Designing a minibinder against D-lactate dehydratase

The target was D-lactate dehydratase from leotiomyceta.

Target sequence: MYDLATDKTSIQLIREFHDAHRIIVALCHGVAALVNVELADGTPLLHGKRVTGFSDEEEDQAYANNIAPPNMPFHLQQALDKASGGKYEKADEAWASHVISNPKLLLGQNPASAHDLAVEVLKVITQKK

Starting binder: GRLVVLYPSKYGKFRFIEVVPNKNIEFSLESSSSEEVRAIRRMIRLILEALEDSDEDVLLIVN

Computed backbone of the complex, before any changes:
């Protein structure tokens, strides 16, 4: 059973990190954990933020090659676009690196984004710009 | 600071691991290639090293 976006324990942990002003980082399908998180005032965590995550094209290609997680319960790209208010982004080519850095919330589209994402996280931790 | 990693341990289940300096962490991502796993481990190592000198805490969500 795969339920990342609706797991109450995950949502509560993410909420606690956000409320304590701690850094949240998500990569690939891990970004799904964020789509249903709401702040104390009922505002979606992602509302108005630029977001990225595993794209519909990447899902289709990974499924065809038996790489994708089985039985994904929803289209992550579409859910992210809806939750952010139309601010989903992806690289021009599937599997190319794409990273988004919001204050205390950093996102990577796919596994190729892991290095660039780490670099951005290190900048935030060390306060480099 | 501290690093907490949220990752899938089985289909539809996730685990939380507090990663502290000088401790090895072993995990496998069931649907990831060995190169993807290495990239995530490299991220974890880099982040953990940076946290040694910082009060920041990081939640890393991978799947």
């Amino acid at each position: 059973m795969y339920d990342l976006a609706t797991d109450k324990t995950s949502i509560q942990l993410i909420r606690e990190f956000h409320d304590a002003h701690r850094i949240i980082v998500a990569l690939c399908h891990g970004v799904a954990a964020l789509v249903n998180v709401e702040l104390a005032d009922g505002t979606p965590l992602l509302h108005g933020k630029r977001v990225t995550g595993f794209s519909d094209e990447e899902e289709d290609q990974a499924y065809a090659n038996n790489i994708a997680p089985p039985n994904m319960p929803f289209h992550l790209q579409q859910a992210l676009d809806k939750a952010s208010g139309g601010k989903y982004e992806k690289a021009d080519e599937a599997w190319a690196s794409h990273v988004i850095s919001n204050p205390k919330l950093l996102l990577g589209q796919n596994p190729a984004s892991a290095h660039d994402l780490a670099v951005e996280v290190l900048k935030v931790i060390t306060q480099k710009k | 600071g501290r690093l907490v990693v949220l990752y899938p341990s089985k289909y539809g289940k996730f685990r939380f691991i507090e990663v502290v300096p000088n401790k090895n962490i072993e995990f496998s991502l069931e649907s990831s290639s060995s190169e993807e796993v290495r990239a995530i481990r490299r991220m974890i190592r880099l982040i953990l090293e940076a946290l040694e000198d910082s009060d920041e805490d990081v939640l890393l969500i991978v799947n």

Every structure and binding outcome here was predicted, and none was measured.

Round 1 made Y11R/G12D/F16Y/A39M, and predicted binding was essentially unchanged from the starting design, which remained the baseline. On the binder's second strand, Phe16 had rested against target Leu13, whereas the more polar tyrosine only grazed Thr9 and Leu13. Met39, in the binder's helix, reached target Pro111. Neither Arg11 nor Asp12 held a steady contact.

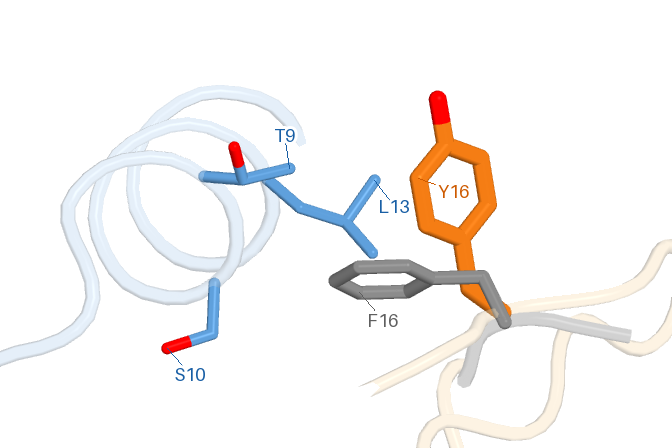
F16Y near target Thr9, Ser10 and Leu13, with the old side chain gray, the new one orange and target residues blue. The close-ups each come from a single predicted structure, whose polar contacts are dashed; a bond that most other predictions lack is treated as absent in the text.

Carrying S31G/E36A/A39R in round 2, the binder was predicted to bind like the baseline, which stayed. Ala36 met target Pro111 as glutamate had, suggesting that this contact needed no charge. Arg39 also reached Pro111, while loop residue Gly31 brushed target Ile67.

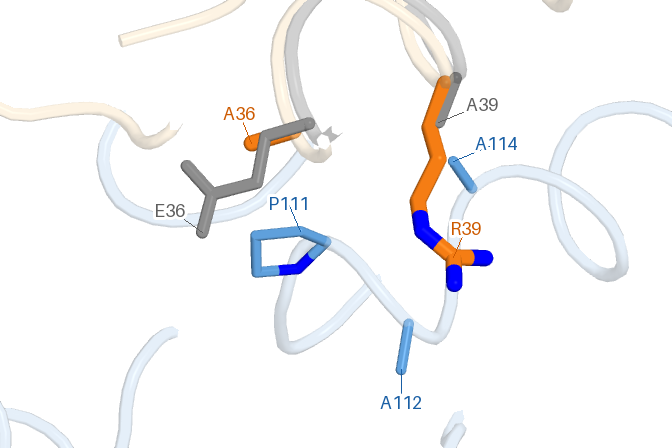
A39R and E36A beside target Pro111, Ala112 and Ala114.

After Y11E/K13V/M43I/N63T in round 3, the binder was expected to bind less readily, and the changes were dropped. Its helix residue Met43 had spanned target Ala114, Leu117 and Ala118, but the shorter, branched isoleucine kept only Ala114. That lost hydrophobic coverage was the likeliest cause, since Thr63 still met target His29 and binder positions 11 and 13 had no steady contacts.

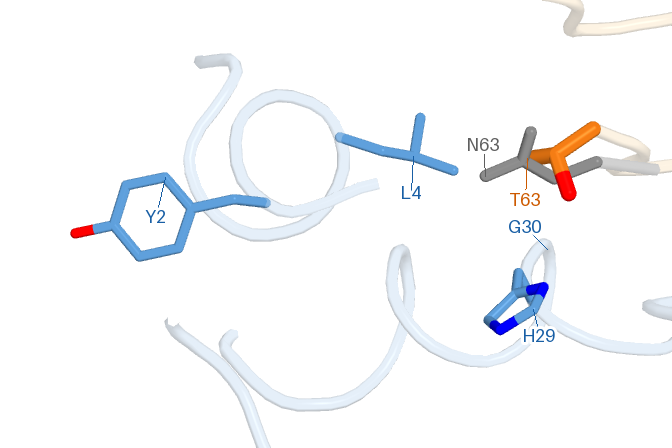
N63T near target Leu4, His29 and Gly30.

In round 4, G12F/F16Y/L59W/V62F greatly weakened predicted binding and was discarded. Leu59 lay on the binder's third strand, which paired with a target strand through backbone hydrogen bonds, and its side chain nestled among target Leu13, Ile14 and Phe17. Tryptophan kept the bonds but lost Ile14, and binder Val4 lost target Phe17. The large ring may have fitted poorly, though Phe62 newly pressed on target Leu27 and Tyr16 had no steady contact, so the cause was uncertain.

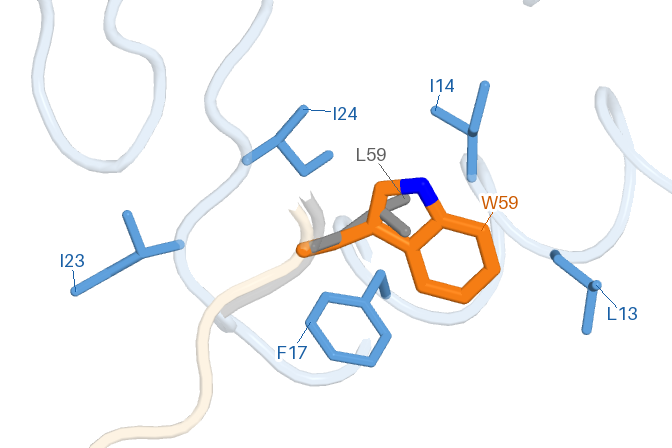
L59W among target Leu13, Ile14 and Phe17.

With E36Q/L46I/E56D/D57E in round 5, computed binding was about level with the baseline, which was retained. These conservative changes largely preserved the chemistry. The binder's Glu57 kept the salt bridge to target Arg22, and its Asp56 paired with target Lys128 instead of Lys104. Ile46 still touched target Leu122 and added Ala118.

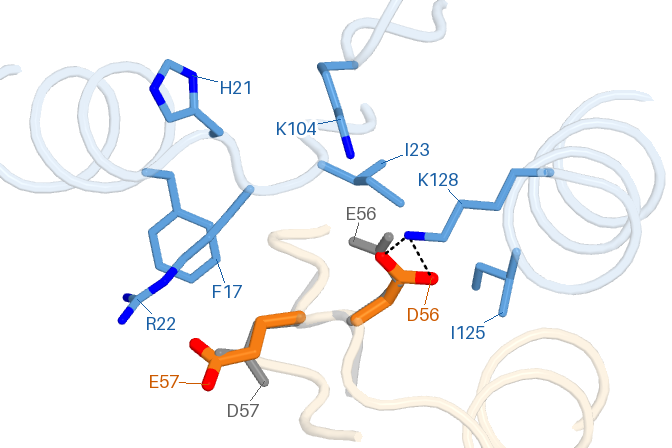
E56D and D57E near target Arg22, Lys104 and Lys128.

Carrying F14M/L51F/V58N/N63H in round 6, the binder was predicted to bind far worse and was set aside. It could not be placed reliably, leaving only the old contacts to read. Binder Val58 had lain against target Ile23 and Ile125, and Leu51 against Ile125. Polar asparagine and bulky phenylalanine might both suit that hydrophobic patch poorly.

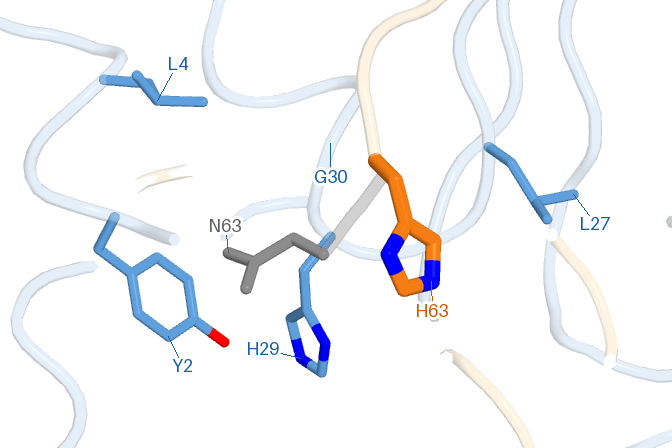
N63H near target Leu27, His29 and Gly30.

Round 7 introduced E56M/D57Q/I61G; the binder was expected to bind far less readily, and the baseline stood. No dependable complex emerged. On the binder's pairing strand, Ile61 had filled the space among target Ile14, Ala26, Gly30 and Ala33. Glycine would leave it empty and make the strand more flexible. The other changes removed the charges that had paired with target Lys104 and Arg22.

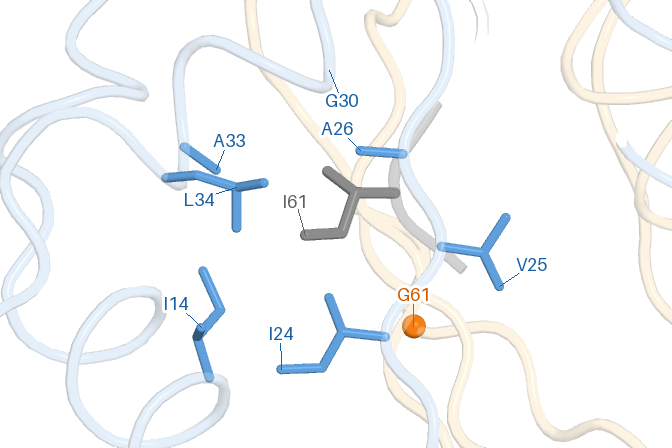
I61G, overlaid on the earlier pose, near target Ile14, Ala26, Gly30 and Ala33.

In round 8, E36M/V58T/I61R sharply weakened predicted binding and was rejected. The binding position was again uncertain. Arginine would put a long, charged side chain into the nonpolar pocket that binder Ile61 had occupied, and Thr58 would bring a hydroxyl to target Ile23 and Ile125. Burying such groups without partners is generally costly.

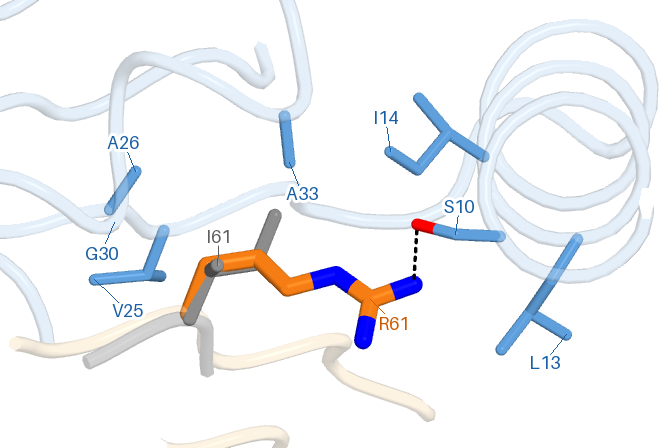
I61R near target Ile14, Ala26 and Ala33.

With A39K/E56F/L59F/I61Q in round 9, the binder was severely impaired in predicted binding, so nothing was kept. There was no trustworthy pose to inspect. The binder's Leu59 and Ile61 had both leaned on target Ile14, and a rigid ring and a polar amide plausibly disrupted that shared seat. Phe56 also gave up the charge that had attracted target Lys104.

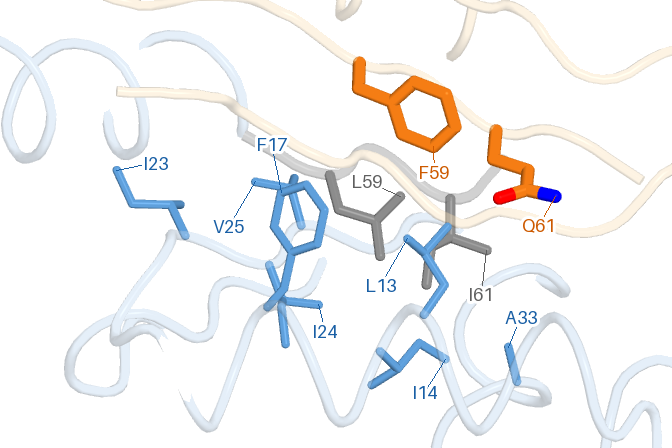
I61Q and L59F, overlaid on the earlier pose, near target Leu13, Ile14 and Phe17.

Carrying L46V/D55Y/I61F in round 10, the binder was computed to bind far worse, and the baseline held. Its Phe61 retained isoleucine's contacts and added target Leu4, so contacts alone did not explain a problem there, although the ring may have crowded the pocket. Elsewhere, the shorter Val46 traded target Leu122 for Ala118, and Tyr55 lost a backbone hydrogen bond to target Arg22.

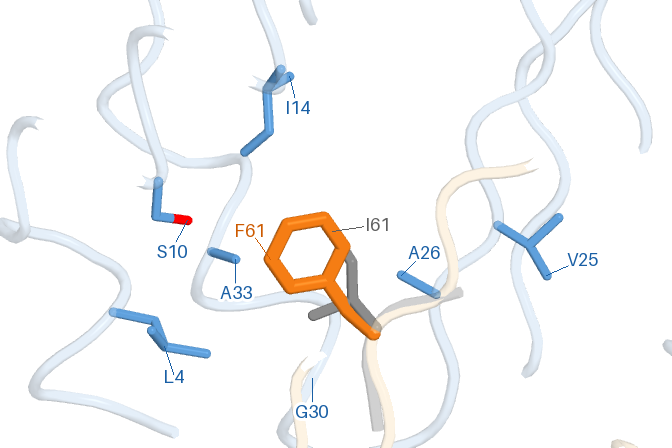
I61F among target Leu4, Ile14, Ala26 and Ala33.

After V4F/F14Y/A50S/L60E in round 11, the binder was expected to bind much less readily and was abandoned. Its placement was unreliable. Binder Leu60 had covered target Val25, and Ala50 had met Ile125, so charge and polarity arrived at nonpolar sites. Phe4 also added bulk where valine had touched target Phe17. Any of these could have contributed.

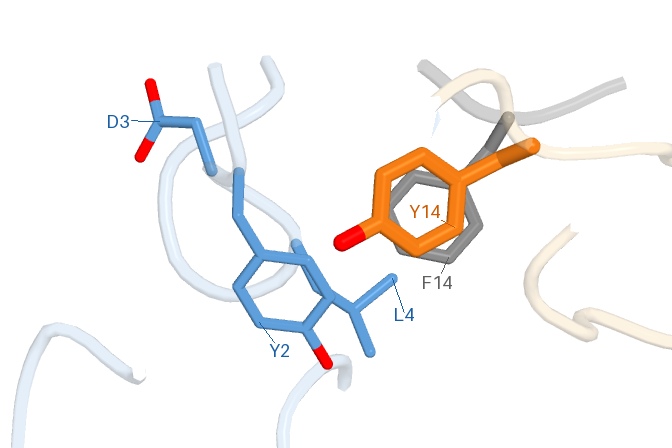
F14Y, overlaid on the earlier pose, near target Tyr2, Asp3 and Leu4.

In round 12, Y11R/F16K/D57N left predicted binding about as it was, and the baseline stayed. Binder Asn57 lost the salt bridge to target Arg22 but still lay against that residue and kept its backbone bond to Ile23, suggesting that the charge was dispensable. Lys16 still touched target Leu13, presumably through its hydrocarbon stem.

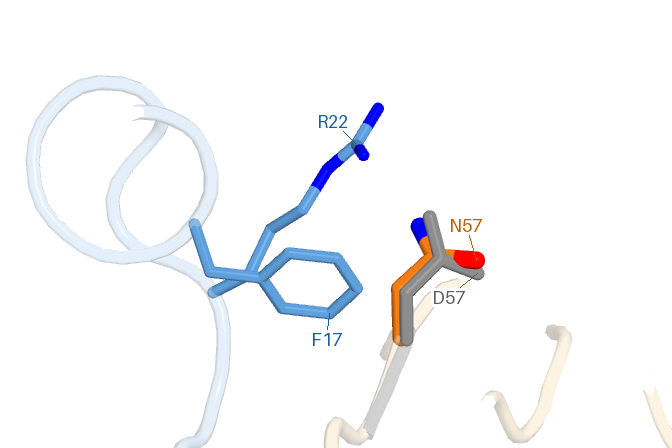
D57N beside target Phe17 and Arg22.

With F14H/M43I/E56V in round 13, the binder was impaired in predicted binding and was not adopted. Its His14 gained a hydrogen bond to target Asp7, but Val56 lost the Lys104 salt bridge, and Arg2 sat near the like-charged target Arg22. Ile43 again covered less than methionine, this time missing target Ala114. The echo of round 3 pointed toward M43I without isolating it.

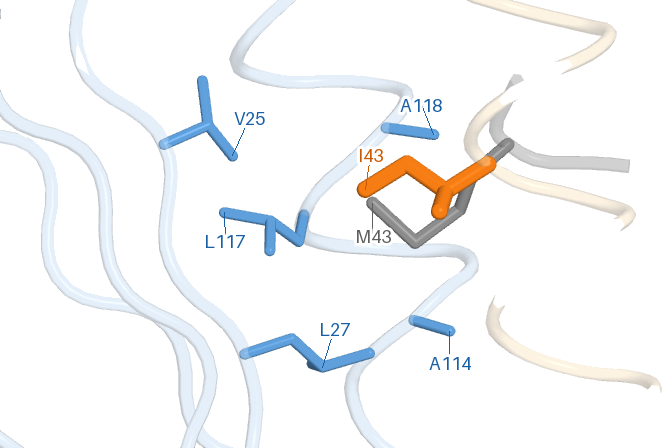
M43I facing target Ala114, Leu117 and Ala118.

Carrying F14I/F16I/L46M in round 14, the binder was predicted to bind better and became the new baseline. Its Leu46 had met target Leu122, whereas the longer, flexible methionine stretched across His115, Ala118 and Leu122. Nearby, binder Ala50 also gained Leu122. On the second strand, Ile14 kept target Leu4 and added Asp7, while Ile16 kept Leu13. Wider helix coverage and isoleucine's preference for strands could both have helped.

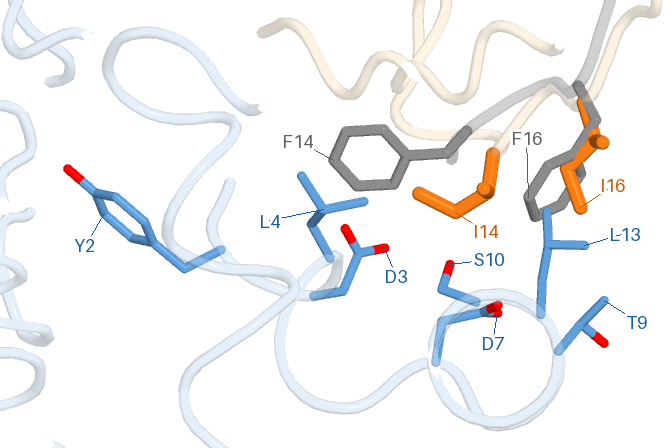
F14I and F16I near target Leu4, Asp7 and Leu13.

Round 15 added V4I/L6I/E30Y/A39R; the binder was expected to bind more readily still, and all these changes entered the baseline. In a binder loop, Glu30 had made no steady contact. Tyrosine laid its ring against target His29 and hydrogen-bonded to Glu59, an acid that glutamate would tend to repel. This was a plausible source of the gain, though it was not tested alone. Binder Ile4 and Ile6 preserved contacts with target Phe17 and Ser10, and Arg39 only skimmed the surface around Pro111.

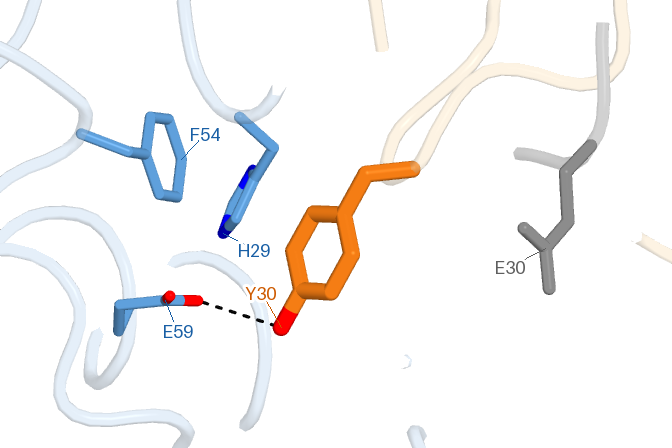
E30Y near target His29, Phe54 and Glu59, with the old binder overlaid on the new pose.

In round 16, M46E/A50S/I61N drastically weakened predicted binding and was discarded. No credible complex formed. The binder's Met46 and Ala50 had shared target Leu122, and its Ile61 had filled the pocket by target Ile14. Each replacement put a polar or charged group on a largely hydrophobic surface, which probably explained the loss.

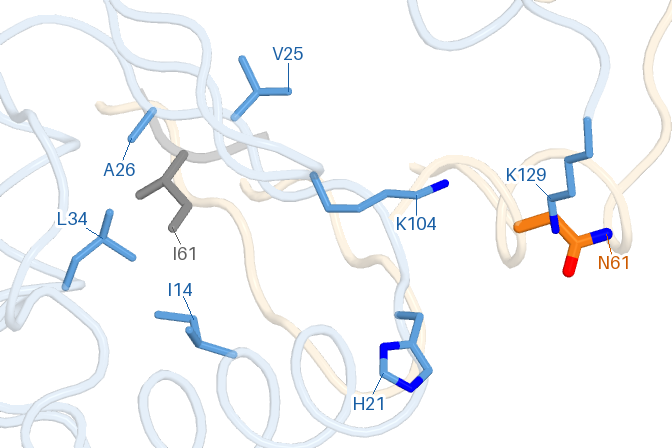
I61N, overlaid on the earlier pose, near target Ile14, Val25 and Ala26.

With P8M/R41K/D55E in round 17, predicted binding was much the same as the baseline's, so the changes were not kept. None of the replaced binder residues had held a steady contact. Met8 reached target Asp3, Glu55 grazed Arg22, and Lys41 stayed clear, all apparently peripheral differences.

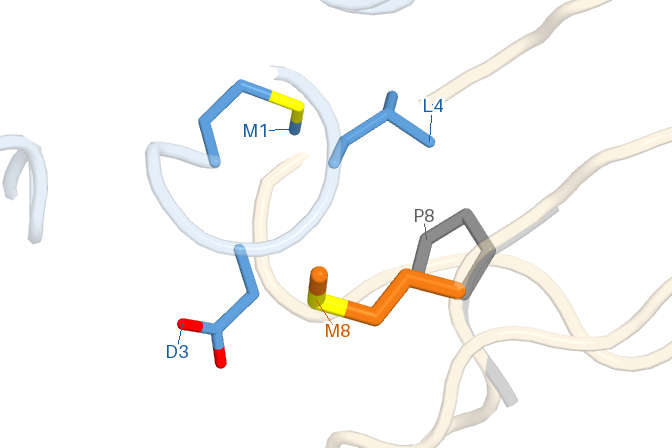
P8M near target Met1, Asp3 and Leu4.

The best design came from round 15, combining F14I/F16I/L46M with V4I/L6I/E30Y/A39R. It had a confidently modelled interface and was predicted to bind better than the start.

Final binder: GRLIVIYPSKYGKIRIIEVVPNKNIEFSLYSSSSEEVRRIRRMIRMILEALEDSDEDVLLIVN

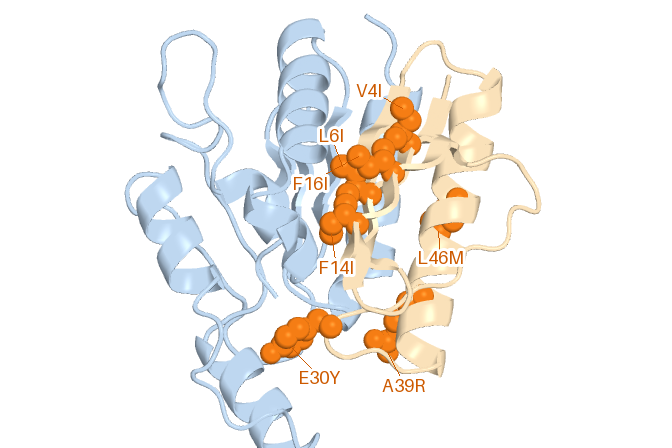
The final complex, with the target pale blue, the binder pale orange and side chains that differ from the start as orange spheres.

Against this target, the predictions favored a binder strand that paired with the backbone of target Ile23, Val25 and Leu27, carrying aliphatic side chains at binder positions 58 to 61. Leu59 and Ile61 anchored it around target Ile14. Every design that replaced either was predicted to bind far worse, whether position 59 became aromatic or position 61 became tiny, aromatic, polar or charged, although other changes always came along.

On the binder's helix, the predictions favored long, flexible methionines at 43 and 46, with nonpolar Ile47, Ala50 and Leu51 continuing the coverage of the target helix from Ala114 to Ile125. The best design also had isoleucines at binder strand positions 4, 6, 14 and 16, and a tyrosine at 30 reaching target His29 and Glu59. Binder positions 11, 16, 36, 39 and 57 appeared tolerant. The predictions argued against shortening Met43, adding bulky rings to the pairing strand, or placing polar groups on the hydrophobic faces of that strand and the helix.